# Minibinder mutations at the interface with a DUF6514 family protein

The target is a DUF6514 family protein from Oscillospiraceae, possibly a single domain of it.

Target sequence: MRKRFIARASCCGRLVRYYLLVNAASGGSRMYGILIEGGGSQEKIPAITPSRRRIQSLLEQLVQGCVTPVTVRDVVEDWLLM

Starting binder sequence: SIEEKREEFRRLIAEQIALSRELGDKSLLKQAFFYARLEHSKHIEPHIAVIKETIAYLKEKIKEAAQ

Predicted complex (target, then binder):
């Protein structure tokens, strides 16, 4: 699993960092996830989509929303249902 | 009720937009538009909590700027 820094955002005076996670699934397909760090906490969602385009769009939206580790799972679940 | 939560969410989003514009905080203005898209979320209560925290922060910053 590889971790790649994507962006940072300031959220109410606190720094949040956003990372892409690249995983090889046992079935030979590549899966993308995210890691968000901020406020002394982190949240990792390792396998969201096999689509590079979709994970890039998700990361851009997470940055725009200044989404934090506390709620990122809720946001990703909402995004998947869109 | 879920409709009462959605009404509260809409009101809070409008408040964050107004406060962000008053302070000139473009980042929190963008956040408000991002969260506005989640009005029909099954997770609306966590989103409401984020917006309330952000409004409290904005009110404090506006108060500091007025001094």
């Amino acid at each position: 699993m590889r971790k790649r820094f994507i962006a940072r955002a300031s959220c109410c005076g606190r720094l949040v960092r956003y990372y892409l996670l690249v995983n090889a699934a046992s079935g030979g397909s590549r899966m993308y996830g995210i890691l968000i760090e901020g406020g002394g906490s982190q949240e990792k969602i390792p396998a969201i989509t096999p689509s590079r385009r979709r994970i890039q769009s998700l990361l851009e939206q997470l940055v725009q929303g200044c989404v934090t580790p506390v709620t990122v799972r809720d946001v990703v679940e909402d995004w998947l249902l869109m | 009720s879920i409709e009462e939560k959605r009404e509260e969410f809409r009101r809070l989003i409008a408040e964050q937009i107004a406060l962000s514009r008053e302070l000139g905080d473009k980042s929190l203005l963008k956040q408000a538009f991002f969260y506005a898209r989640l009005e029909h979320s099954k997770h609306i209560e966590p989103h409401i909590a984020v917006i309330k925290e952000t409004i409290a922060y904005l009110k404090e910053k506006i108060k500091e700027a007025a001094q």

All structures and changes in binding described here are computational predictions, and none has been confirmed by measurement.

## Helix 2 and the following loop

Adding Q31Y to the starting binder, the first baseline, should make binding much weaker. In helix 2, binder Gln31 rests against target Gly65 and hydrogen bonds to its backbone. The tyrosine variant cannot be placed reliably on the target. Glycine has no side chain and allows a close approach, so an aromatic ring may be too bulky here.

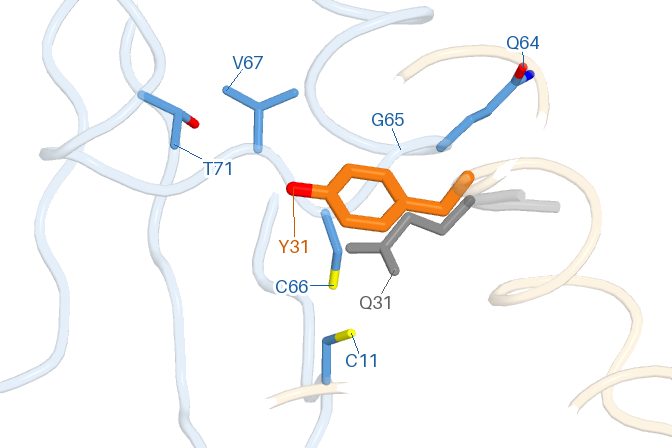
Q31Y is shown near target Gln64, Gly65 and Cys66, with the old side chain in gray, the new one in orange and target residues in blue. Here and below, any dashes link polar atoms that lie close in one sampled model; some don't hold up in repeat predictions, and the text doesn't count them.

Swapped into the baseline, K30R and S41Y are predicted to impair binding severely. Binder Lys30, in helix 2, only grazes target Gln64, while Ser41, in the following loop, hydrogen bonds to target Asp78. No dependable binding mode emerges for the variant. Arginine preserves the charge of lysine, so replacing the small serine seems the more disruptive step, although neither mutation is tested alone.

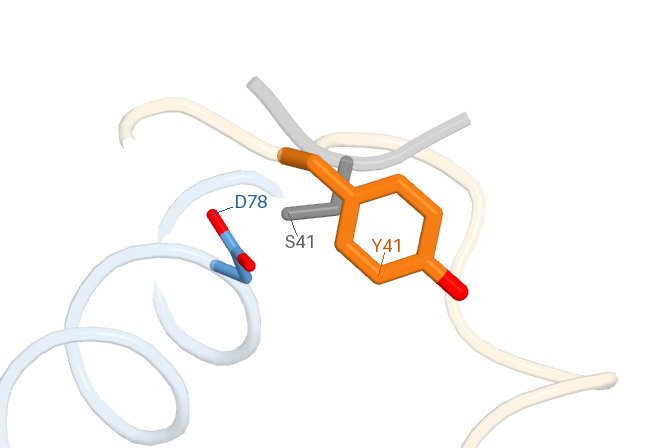
S41Y is shown beside target Asp78.

For F34Y with L38D, both in helix 2, the predicted binding verdict is strongly unfavorable. Binder Phe34 lies against target Gln61, Gly65, Val67 and Val75, and Leu38 sits at the edge of target Asp78 and Met82. The variant's position on the target is uncertain. A hydroxyl in a largely nonpolar site and a negative charge near Asp78 are both plausible costs.

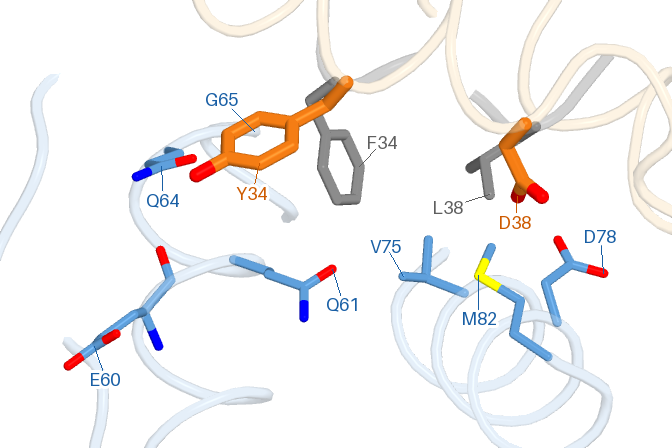
F34Y and L38D are overlaid on the baseline pose near target Gln61, Gly65, Val75, Asp78 and Met82.

## Helix 3 and its neighbors at the interface

Introducing E53K into helix 3 should weaken binding substantially. Binder Glu53 makes only marginal contact with target Arg14, but the lysine brings a positive charge close to that arginine. Elsewhere, binder His43 loses its hydrogen bond to target Asp74 and its packing against Glu77, and binder Pro46 loses contact with Asp74. Repulsion may shift the binder enough to disturb these distant contacts.

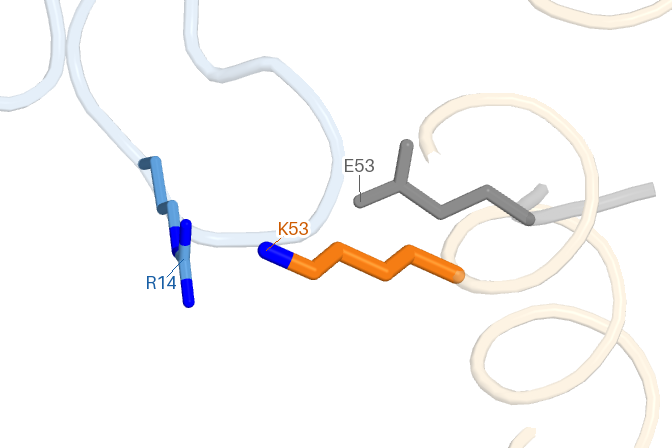
E53K is shown next to target Arg14.

Placed in the baseline alone, L38Y is expected to impair binding sharply. The original helix 2 leucine hardly reaches target Asp78 and Met82, yet the tyrosine variant has no well-defined pose. A lightly contacting position is not necessarily an open one, and the space here probably cannot take a large, rigid ring.

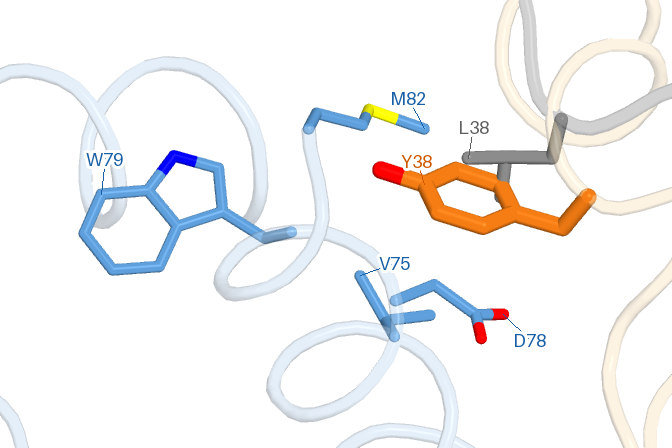
L38Y is shown among target Val75, Asp78, Trp79 and Met82.

Looking at F34R with E53P, the computed verdict is strongly unfavorable. Binder Phe34 gives up its packing around target Gly65, Val67 and Val75, Glu53 no longer brushes target Arg14, and no reliable complex takes shape. Arginine puts a charge against nonpolar surface, and proline may distort helix 3 because it lacks a backbone amide hydrogen. Either could account for the result.

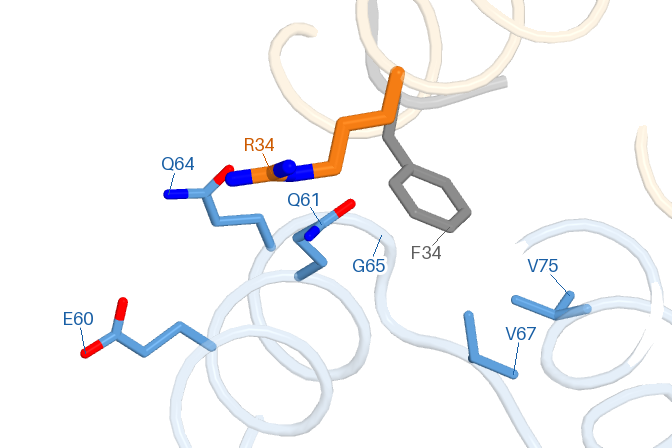
F34R is overlaid on the baseline pose near target Gln61, Gly65, Val67 and Val75.

Adding H47Y to helix 3 should make binding tighter. Binder His47 packs against target Asp74 and hydrogen bonds to Asp78. Tyrosine keeps these interactions, extends the packing to target Thr71 and Val75, and adds hydrogen bonds to the backbone of Asp74 and Val75. Its longer reach and terminal hydroxyl appear to suit this partly nonpolar, partly acidic surface. Binder Lys30 also settles against target Gln64 and binder Gln31 engages target Cys66, while binder Pro46 leaves Asp74. The variant becomes the baseline.

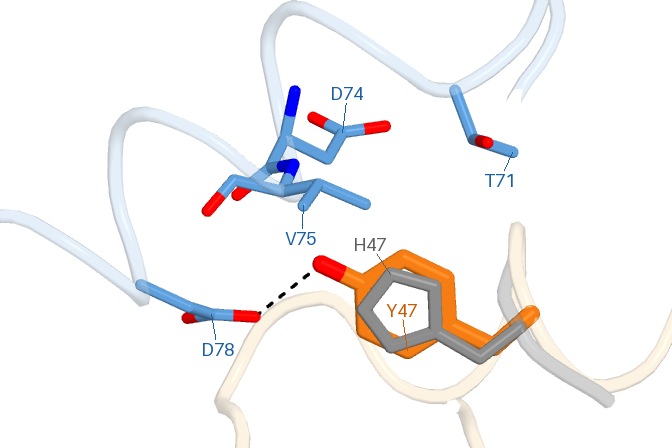
H47Y is shown with target Thr71, Asp74, Val75 and Asp78.

Swapped into this baseline, Y47D is predicted to impair binding severely. The packing and hydrogen bonds of binder Tyr47 give way to an uncertain pose. Aspartate is probably too short to cover target Thr71 and Val75, and its charge would be repelled by target Asp74 and Asp78.

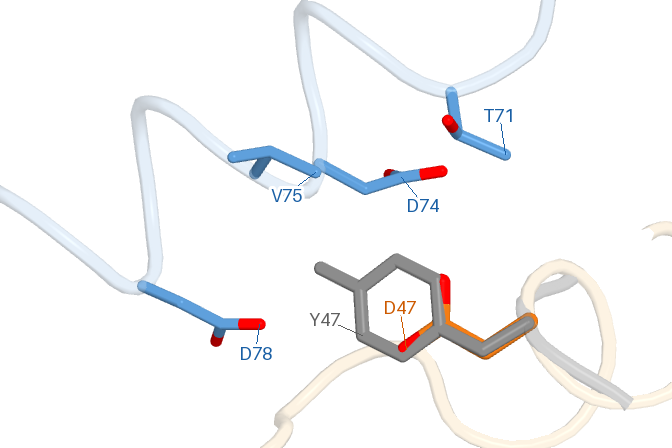
Y47D is overlaid on the baseline pose near target Thr71, Asp74, Val75 and Asp78.

For the loop mutations S41N and H43R, the predicted verdict is strongly unfavorable. Binder Asn41 retains the serine's hydrogen bond to target Asp78. His43, however, both packs against and hydrogen bonds to target Asp74 and Glu77, whereas Arg43 makes only a salt bridge with Asp74. Binder Leu38 gains packing on target Val75 and Asp78, but binder Tyr47 loses target Thr71 and binder Gln31 no longer packs against target Cys66. Complementary charge does not seem to make up for the altered fit, though the asparagine may share responsibility.

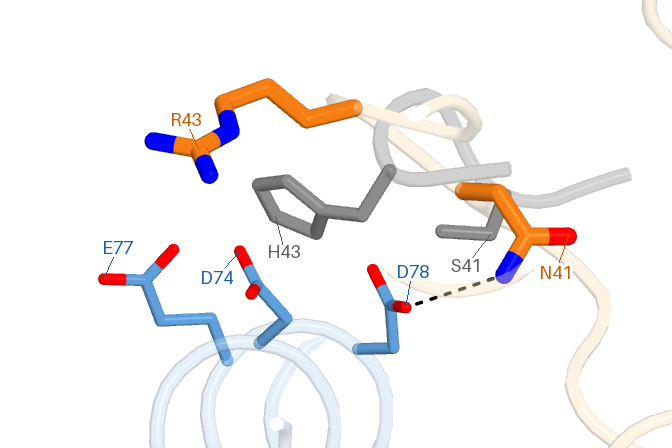
H43R and S41N are shown facing target Asp74, Glu77 and Asp78.

## Helix 1 and the start of helix 2

Adding F9Y and S27Q together should strengthen binding. Binder position 9, in helix 1, has no persistent target contact as either residue. Near the start of helix 2, Ser27 only skims target Ser10, Gln64 and Cys66, whereas the longer Gln27 hydrogen bonds to the Gln64 backbone and packs against Cys66. In exchange, binder Gln31 releases Cys66 and binder Val50 loses contact with target Thr71. The contacts point to Gln27 as the likelier contributor, but its effect is not isolated. Both mutations are carried forward.

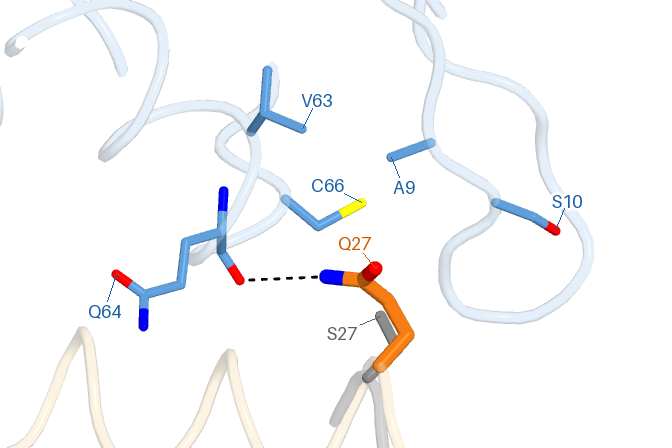
S27Q is shown near target Ser10, Val63, Gln64 and Cys66.

Introduced into the baseline, D25S and K26E are not expected to alter binding appreciably. Binder position 25 lies in the loop before helix 2 and position 26 begins that helix. Neither touches the target consistently before or after mutation, which probably explains why their charge changes are tolerated. The baseline is unchanged.

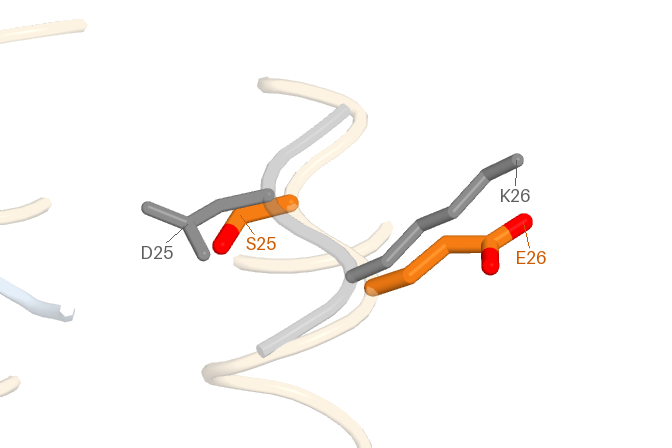
D25S and K26E are shown with no target residue close enough to be drawn.

## The surface from target Gly65 to Asp78

Looking at L38V with Y47L, the computed verdict is strongly unfavorable. Binder Val38 packs against target Asp78, which the leucine only grazes. Leu47 keeps just the contact with target Thr71, losing the tyrosine's hydrogen bonds and its packing on Asp74 and Val75.

The binder's loop contacts also rearrange. The backbone of Glu39 and His40 now hydrogen bonds to target Asp78 in place of Ser41, and His43 loses its packing on target Asp74 and its hydrogen bond to Glu77. Binder Gln31 regains a hydrogen bond to the target Cys66 backbone. A purely nonpolar residue 47 probably serves this acidic region poorly, but a contribution from Val38 cannot be excluded.

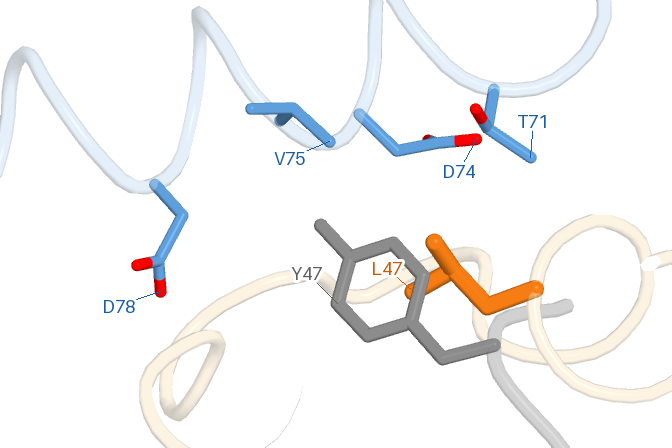
Y47L is shown with target Thr71, Asp74, Val75 and Asp78.

Adding Q31A and Y35F to helix 2 should make binding tighter. Binder Ala31 loses the glutamine's hydrogen bond to the target Gly65 backbone but still packs against that residue, and its own backbone hydrogen bonds to the backbone of target Gln64. Phe35 gives up the tyrosine's hydrogen bond to target Thr71 and only lightly touches Gly65, Val67 and Thr71. Binder Arg37 gains a hydrogen bond to target Gln61. Trimming these side chains may let the helix sit closer, although their separate effects are unknown. This variant becomes the baseline.

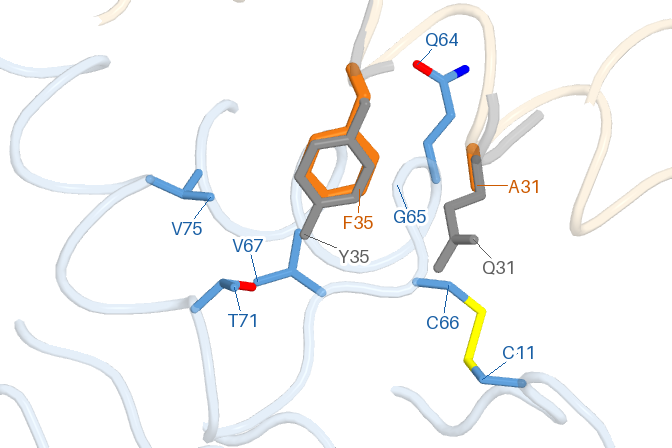
Q31A and Y35F are shown near target Gln64, Gly65, Val67 and Thr71.

Swapped into the baseline, F34Q is predicted to impair binding greatly. Without the binder's phenyl ring against target Gln61, Gly65, Val67 and Val75, the model finds no convincing pose. This single mutation suggests that a flexible polar side chain cannot replace the ring's nonpolar packing, in keeping with the variants containing tyrosine or arginine here.

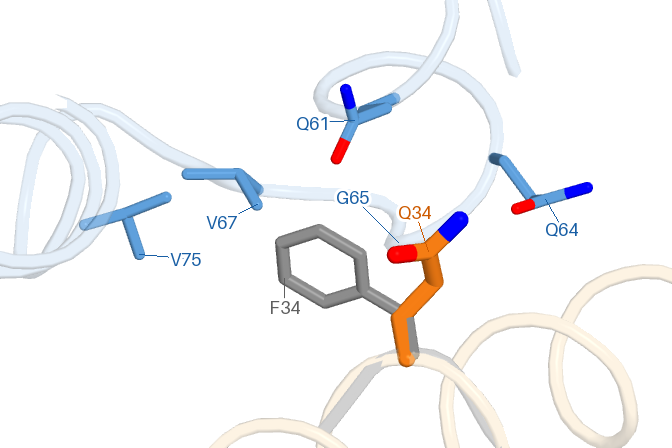
F34Q is overlaid on the baseline pose near target Gln61, Gly65, Val67 and Val75.

For the reversions A31Q and Y47H, the predicted verdict is unfavorable. Binder Gln31 again hydrogen bonds to the target Gly65 backbone, replacing the backbone link to Gln64. His47 retains only the hydrogen bond to target Asp78. Binder Gln27 loses its packing on target Cys66, binder Phe34 gains contact with target Gln64, and binder Arg37 switches from target Gln61 to Gln64. The decline agrees with the earlier advantage of Tyr47 over histidine and leaves the share due to position 31 unresolved.

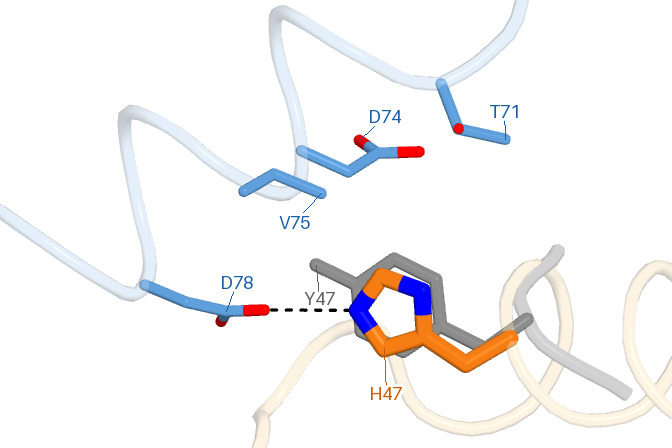
Y47H is shown beside target Thr71, Asp74, Val75 and Asp78.

Adding L28W and Y47K should make binding much weaker. In the baseline, binder Leu28 of helix 2 packs against target Cys12, and Tyr47 spans the surface from target Thr71 to Asp78. The variant cannot be positioned with confidence. Tryptophan may crowd Cys12, and lysine, although opposite in charge to the nearby aspartates, lacks the tyrosine's flat packing surface.

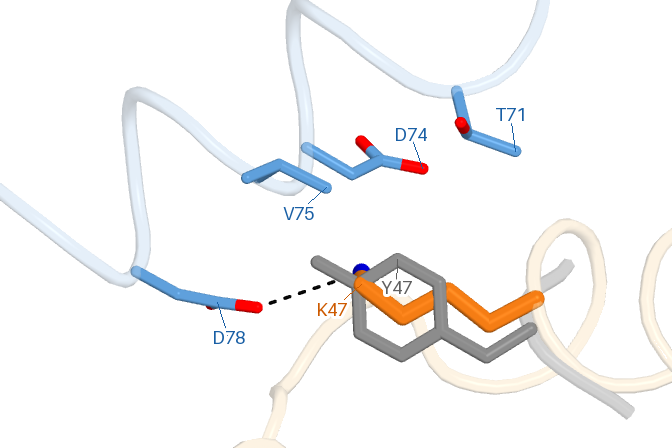
Y47K is shown near target Thr71, Asp74, Val75 and Asp78.

## The overall best design

The best design carries F9Y, S27Q, Q31A, Y35F and H47Y. It is predicted to bind far better than the starting binder, and its interface is modeled with confidence.

Final binder sequence: SIEEKREEYRRLIAEQIALSRELGDKQLLKAAFFFARLEHSKHIEPYIAVIKETIAYLKEKIKEAAQ

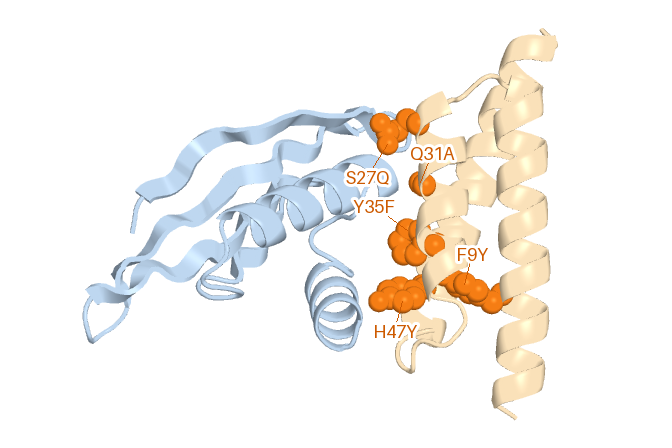
The whole final complex is shown with the target in pale blue, the binder in pale orange and the side chains that differ from the start as orange spheres.

## What the target wants from a binder

The predictions favor an interface built around binder Phe34 and Tyr47. Position 34 calls for a nonpolar ring against target Gln61, Gly65, Val67 and Val75. Position 47 calls for a ring that also hydrogen bonds, covering target Thr71, Asp74, Val75 and Asp78. In the binder's loop, the models favor keeping the small Ser41 at target Asp78 and His43 against target Asp74 and Glu77.

Along helix 2, the favored binder has Gln27 reaching the backbone of target Val63 and Gln64, a small Ala31 against target Gly65, and Phe35 nearby, although each is introduced only as part of a pair. Binder Lys30 and Arg37 meet target Gln64 and Gln61, respectively, while binder Leu28, Thr54 and Tyr57 pack around target Cys12.

The predictions argue against tyrosine at binder positions 31 and 38, polar or charged replacements for Phe34, a negative charge at position 47 beside the target's aspartates, and a positive charge at position 53 near target Arg14.